# Nanobody variants against a bacterial acylphosphatase

Target, an acylphosphatase from Pseudomonadota: MARTVHVIVFGKVQGVGYRAWTEYKARMAGLSGWVRNRRDGTVEALFSGEPDVVDAMAQACSRGPRLSAVEDVVTTEREEEPAPGFQVLPTA

Starting nanobody (VHH): EVQLVESGGGLVQPGRSLTLSCAASGFTVSIYTMGWYRQAPGKQRELVAAIFKEFDVEADSVKGRFTISRDNAKNSIYLQMNSLRPEDTALYYCALRLRGGGTSPRDSKDYWGQGTQVTVSS

This is the structural model for those sequences.
């Protein structure tokens, strides 16, 4: 059964390649969902797929790409199953 | 001992406002990520708003209507809820995220209050 988690990433996480890094990792892991910047300065994502893979992806978000400085990550369970594939969405 | 006590809920008409309060003890609210979550009957608990340092985030469903804030002197967080709608009816929880020893989101521990009921009905 697929697991879906919503993620908000706090810290120095915009302008550091975070969205591209997230898209690459999620696609390589076979996850569905999306990532976007938020105007409040955070990065927001949704990951859906194999439970252990989703957990590993959320854990990877705590480290982020090399230039990032992640300070905290908030995850929330969701029931929705996004369309297959992984997207970068417009800034919200 | 970590304790979170929510207050300010009630029955209100659509279009009105409420302010929820969360008094915290056992930790300092300014250091950690704090949030408001809500759970309507038959639905999963969802994030409403979170605050961490200079960042404050509101869910899309409440953006422009709800505002999270923090008062460090009172060791409290608040949720200002304007333009309330029937779909905002839920049990509202204050939450603390504590990261575990591994700093992984999966190792985090959450503390929850008992919740305060908000009912928006004609």
């Amino acid at each position: 059964m697929a697991r879906t988690v919503h993620v908000i990433v706090f810290g120095k996480v915009q302008g550091v390649g975070y969205r591209a890094w997230t898209e690459y990792k999620a696609r390589m892991a076979g996850l569905s969902g999306w990532v976007r910047n938020r105007r409040d300065g955070t990065v927001e994502a949704l990951f859906s797929g194999e439970p252990d893979v989703v957990d590993a992806m959320a854990q990877a978000c705590s480290r982020g790409p090399r230039l990032s400085a992640v300070e905290d990550v908030v995850t929330t369970e969701r029931e929705e199953e996004p369309a297959p594939g992984f997207q970068v969405l417009p800034t919200a | 001992e970590v304790q979170l006590v929510e207050s300010g809920g009630g029955l209100v008409q659509p279009g009105r406002s409420l302010t929820l309060s969360c008094a915290a003890s056992g930790f300092t609210v300014s250091i950690y990520t704090m949030g408001w979550y809500r759970q309507a009957p038959g639905k999963q608990r969802e994030l409403v708003a979170a605050i961490f340092k200079e960042f404050d985030v509101e869910a899309d469903s409440v953006k422009g209507r709800f505002t999270i804030s923090r008062d460090n002197a009172k060791n409290s967080i608040y949720l200002q809820m304007n333009s309330l709608r029937p779909e905002d009816t839920a049990l509202y929880y204050c939450a603390l995220r504590l990261r575990g020893g591994g700093t992984s989101p999966r190792d985090s521990k959450d503390y929850w209050g008992q919740g305060t009921q908000v009912t928006v009905s004609s």

The site lies mainly on the target's strands, where hydrophobic Ile8, Phe10 and Val74 sit alongside acidic Glu71 and Asp72. It extends to a basic patch at Arg36 and Arg38 and to a helix bearing Asp55, Ala58, Gln59 and Ser62. The binder meets this surface with its CDR loops and part of its framework. Residues are numbered sequentially along each chain, not by an antibody scheme.

All structures and binding outcomes here are computational predictions, not measurements. Each variant is made from, and compared with, the working design, meaning the best sequence up to that point.

## The strand face and the neighbouring helix

Changing binder Thr33 to Ile, in CDR1, is expected to reduce affinity sharply. Thr33 rests against target Phe10 and Val74 and forms a hydrogen bond with Asp72. Ile keeps the branched shape but is larger and lacks the hydroxyl. The variant cannot be placed reliably on the target, so either difference could be responsible.

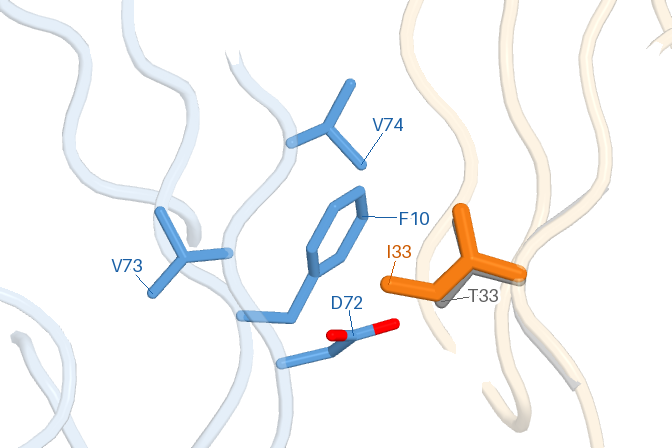
Binder Thr33 to Ile, overlaid on the earlier pose, with the old side chain in gray, the new one in orange and target Phe10, Asp72, Val73 and Val74 in blue. In every panel, a dashed line is a polar contact in that particular model; the discussion ignores those that don't recur across predictions.

Thr33 to Arg also brings a large predicted reduction in affinity. Arg could in principle pair with target Asp72, but no dependable binding arrangement emerges. A long, charged side chain probably fits poorly where Thr lies against the hydrophobic strand residues.

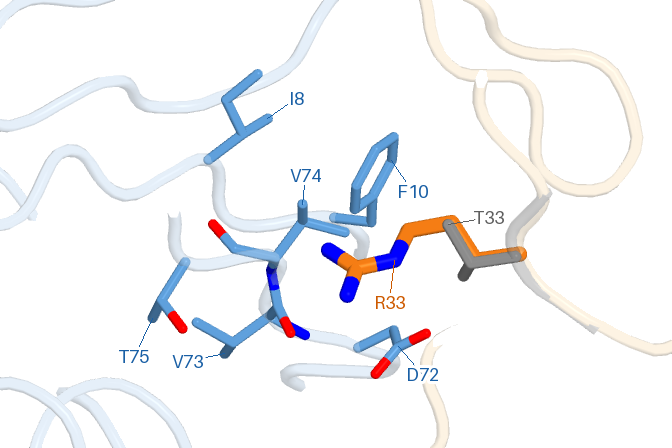
Binder Thr33 to Arg, overlaid on the earlier pose, near target Ile8, Phe10, Asp72 and Val74.

In CDR3, Arg106 to Lys is expected to leave affinity about the same. Binder Arg106 lies against target Asp55 and forms a salt bridge with it, but also sits near the like charge of target Arg3. Lys only grazes Asp55, which suggests that the original pairing offers little net benefit.

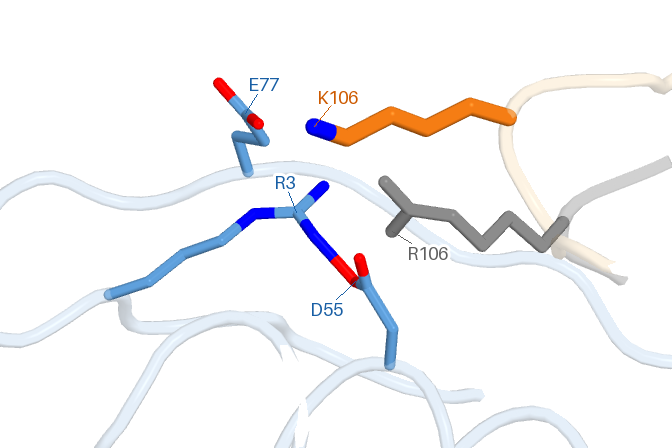
Binder Arg106 to Lys, with target Arg3, Asp55 and Glu77.

Predicted affinity falls steeply with Phe52 to Trp, in CDR2. The original ring fits against target Phe10, Glu71 and Asp72, whereas the Trp variant has no trustworthy placement. The larger ring system may be too bulky for this space.

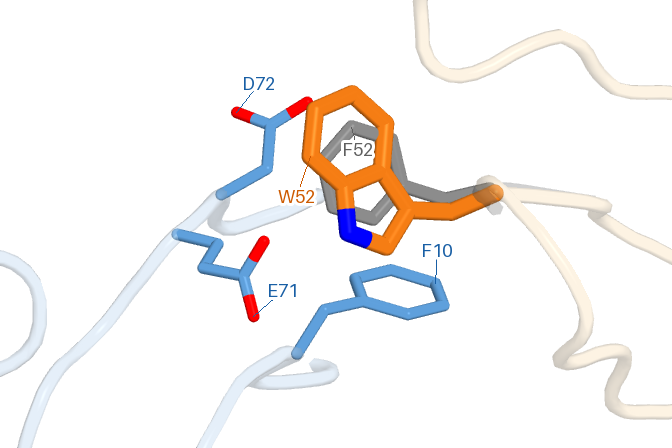
Binder Phe52 to Trp, overlaid on the earlier pose, with target Phe10, Glu71 and Asp72.

Arg106 to Tyr makes no appreciable difference to expected affinity. Tyr trades the salt bridge to target Asp55 for a hydrogen bond and leans on both Asp55 and Arg3, while binder Lys53 gains packing against target Glu71. Losing an attraction and a repulsion together may roughly balance out.

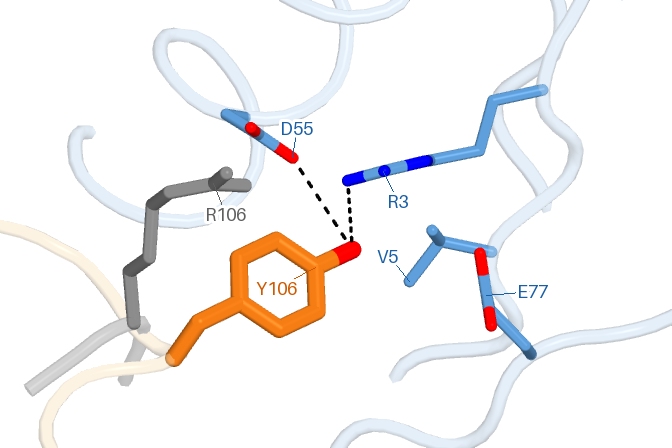
Binder Arg106 to Tyr, with target Arg3, Val5, Asp55 and Glu77.

The substitution Thr33 to Lys is expected to reduce affinity greatly. The modelled complex is too uncertain to show what replaces the contacts with target Phe10, Asp72 and Val74. As with Arg, a charge complementary to Asp72 does not seem to make up for losing a short, polar side chain.

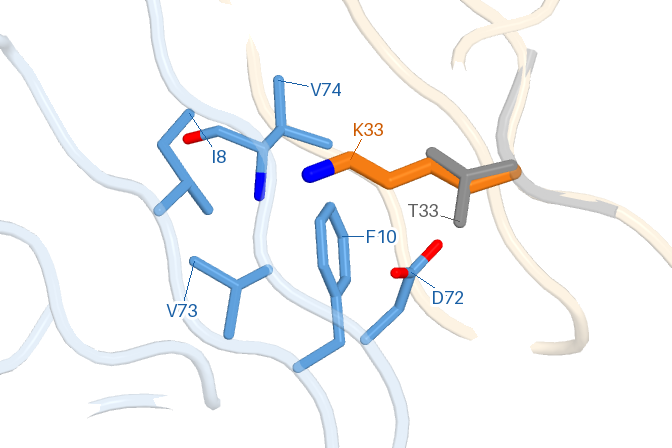
Binder Thr33 to Lys, overlaid on the earlier pose, near target Ile8, Phe10, Asp72 and Val74.

With Thr33 to Val, predicted affinity again drops far below that of the working design, and the binder's position is uncertain. Val closely matches Thr in size and shape but has a methyl in place of the hydroxyl. Bulk alone is therefore an unlikely explanation at this position. The result points to the hydrogen bond from the Thr hydroxyl to target Asp72, and the starting sequence remains the working design.

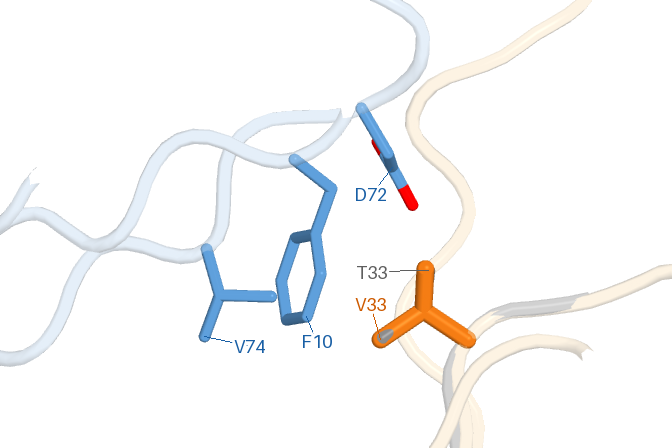
Binder Thr33 to Val, overlaid on the earlier pose, with target Phe10, Asp72 and Val74.

## CDR2 beside the target's Asp40 loop

Changing binder Phe55 to Thr is expected to enhance affinity, and this variant becomes the working design. Phe55 spreads across target Phe10, Gly11, Gly41 and Thr42, whereas Thr touches only Phe10. Binder Thr33 also loses its packing against Phe10 and Val74, and binder Val57 its contact with target Arg38. These losses do not explain the gain, though a smaller, more polar residue may sit more comfortably here.

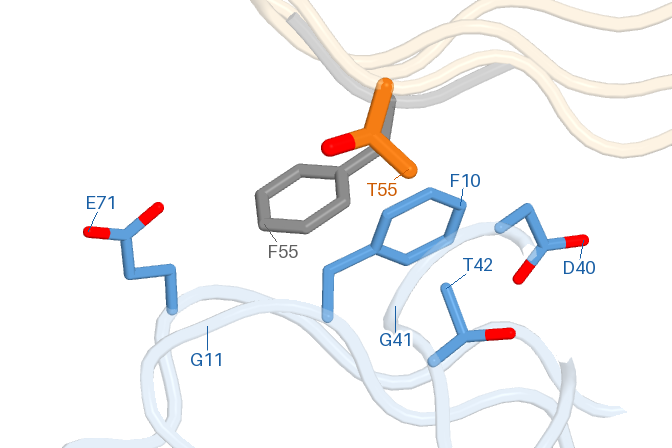
Binder Phe55 to Thr, with target Phe10, Gly11, Asp40, Gly41, Thr42 and Glu71.

At the adjacent position, Asp56 to Arg enhances predicted affinity further and is carried forward. Both side chains make only glancing contact with target Asp40. Elsewhere, binder Thr33 regains its packing against target Phe10 and Val74, and binder Pro105 meets target Thr75. Reversing a negative charge near Asp40 could improve the electrostatics, but no direct salt bridge appears.

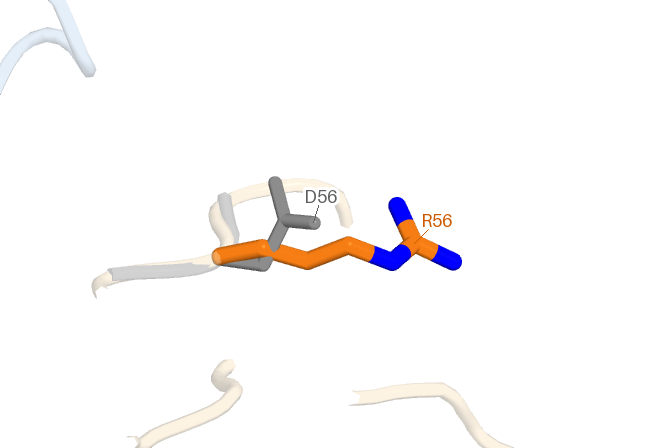
Binder Asp56 to Arg, with no target residue near enough to be drawn.

## CDR3 and CDR2 across the helix and strands

Thr103 to Arg, in CDR3, leaves expected affinity essentially unchanged. Thr103 touches Ser62 on the target helix, while Arg finds no lasting partner. The salt bridge between binder Arg99 and target Asp72 also disappears, so neither interaction seems decisive in this design.

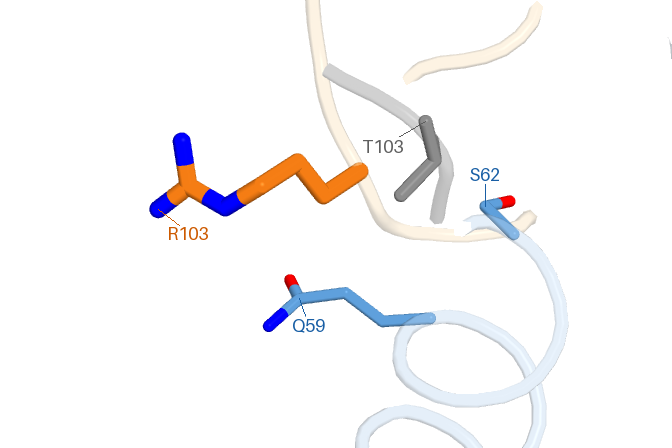
Binder Thr103 to Arg, with target Gln59 and Ser62.

For Phe52 to Asn, the prediction is likewise little change in affinity. In the working design Phe52 contacts target Phe10 and Glu71, and Asn keeps only Phe10, with neighbouring binder Lys53 settling against Glu71. Farther away, binder Pro105 loses target Ala58 and binder Arg106 loses its salt bridge to Asp55. An aromatic ring appears to be optional at position 52, although Phe is retained.

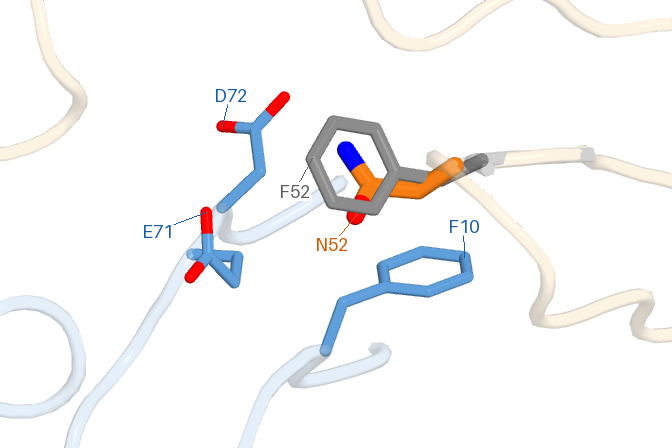
Binder Phe52 to Asn, with target Phe10, Glu71 and Asp72.

Ser104 to Arg, in CDR3, is expected neither to enhance nor to reduce affinity. Ser just brushes target Gln59, whereas Arg lies against Asp55. The opposite charges form no salt bridge, which may be why the new contact adds little.

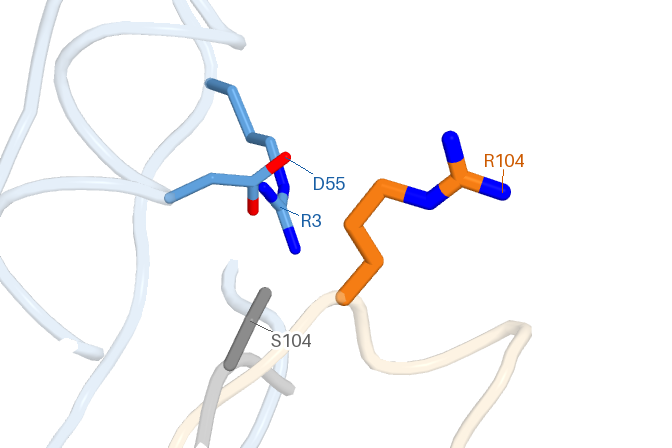
Binder Ser104 to Arg, with the old binder overlaid on the new pose beside target Arg3 and Asp55.

Near the base of CDR3, Arg97 to Lys is expected to enhance affinity and joins the working design. Lys preserves the hydrogen bond that Arg makes to the backbone of target Thr75 and adds packing against Val74. Elsewhere, binder Tyr37 gains a hydrogen bond to target Thr76, Phe52 reaches target Asp72, and Arg106 forms a salt bridge with target Asp52. The slimmer side chain plausibly lets the binder seat more closely along the strand.

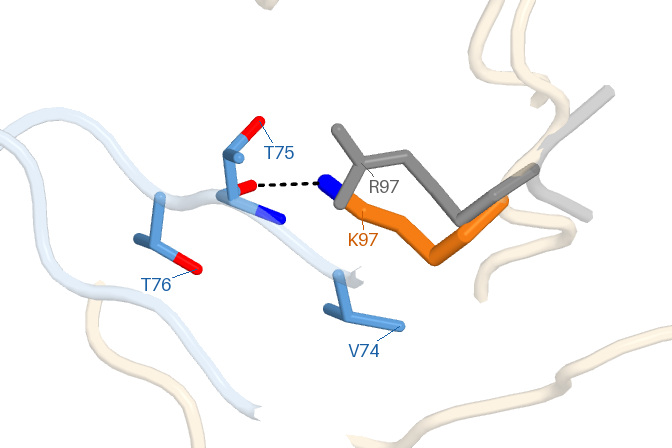
Binder Arg97 to Lys, with target Val74, Thr75 and Thr76.

Predicted affinity holds steady with Arg106 to Met. The salt bridges to target Asp52 and Asp55 go, as does the like charge near Arg3, and Met nestles against target Val5, Asp55, Ala58 and Thr75. Binder Ser104 and Pro105 pick up contacts with target Gln59 and Val73, respectively. Nonpolar packing seems to serve about as well as charge pairing here, and Arg stays.

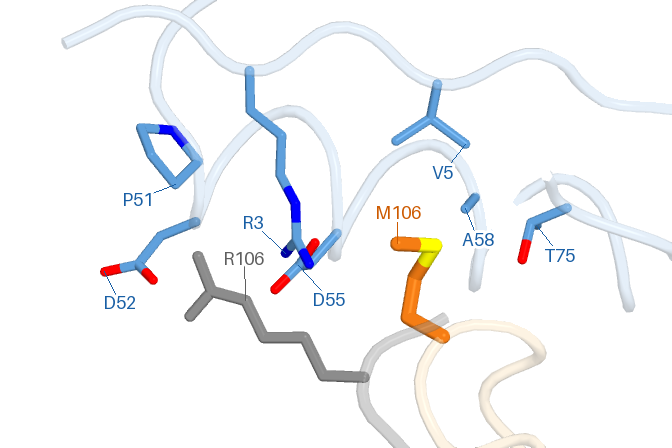
Binder Arg106 to Met, with target Arg3, Val5, Asp52, Asp55, Ala58 and Thr75.

Phe52 to Lys is expected to reduce affinity. Lys touches the same target residues as Phe, namely Phe10, Glu71 and Asp72, so the contacts alone do not account for the loss. It forms no salt bridge with either acid, and partly burying an unpaired charge may be costly in a way that neutral Asn is not.

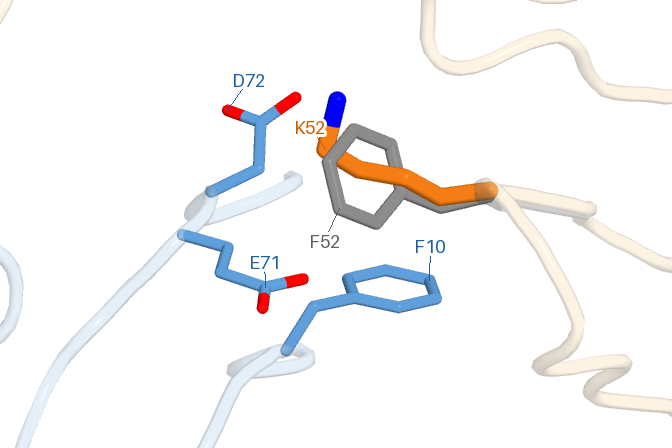
Binder Phe52 to Lys, with target Phe10, Glu71 and Asp72.

Changing Thr103 to Tyr has no clear effect on expected affinity. Thr103 now rests against target Gln59 and Ser62, and Tyr maintains neither contact. As with Arg at this position, giving up a hold on this stretch of helix appears to cost little.

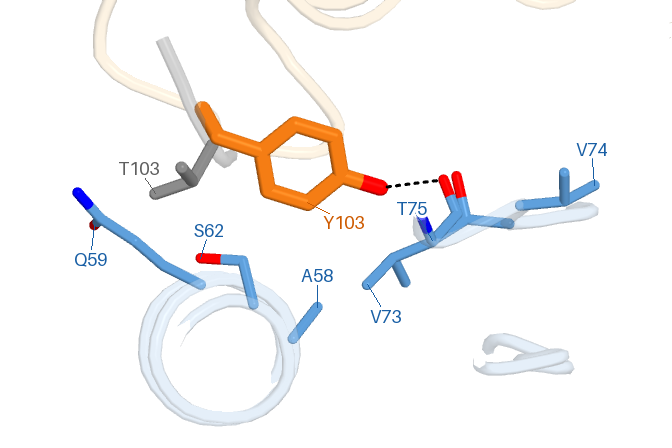
Binder Thr103 to Tyr, with target Ala58, Gln59, Ser62, Val73, Val74 and Thr75.

## The whole interface

The best design overall combines Phe55 to Thr, Asp56 to Arg and Arg97 to Lys, which together are expected to enhance affinity greatly over the start.

Final nanobody: EVQLVESGGGLVQPGRSLTLSCAASGFTVSIYTMGWYRQAPGKQRELVAAIFKETRVEADSVKGRFTISRDNAKNSIYLQMNSLRPEDTALYYCALKLRGGGTSPRDSKDYWGQGTQVTVSS

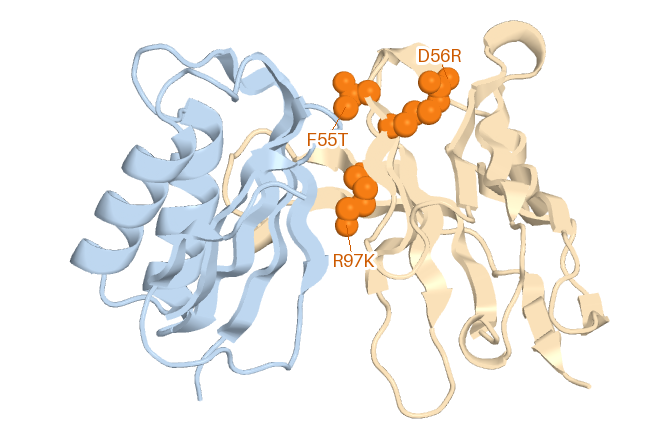
The final complex, with the target in pale blue, the binder in pale orange and the side chains that differ from the start as orange spheres.

The predictions favor a close fit against the target's strands, around Phe10 and from Glu71 to Thr76. On the binder, that means Thr33 with its hydroxyl bonded to target Asp72, an uncharged residue no larger than Phe at 52, Thr over Phe at 55, Arg over Asp at 56, and Lys over Arg at 97. Salt bridges from binder Lys53 to target Glu71 and from binder Asp60 to target Arg36 and Arg38 flank this region, though no variant tests them directly.

Binder positions 103, 104 and 106, which face the helix, accept the substitutions tried without predicted gain or loss. The changes to avoid, by these predictions, lie over the strands: hydrophobic or long basic replacements for Thr33, even the similarly shaped Val, and either a bulkier ring or a positive charge at position 52.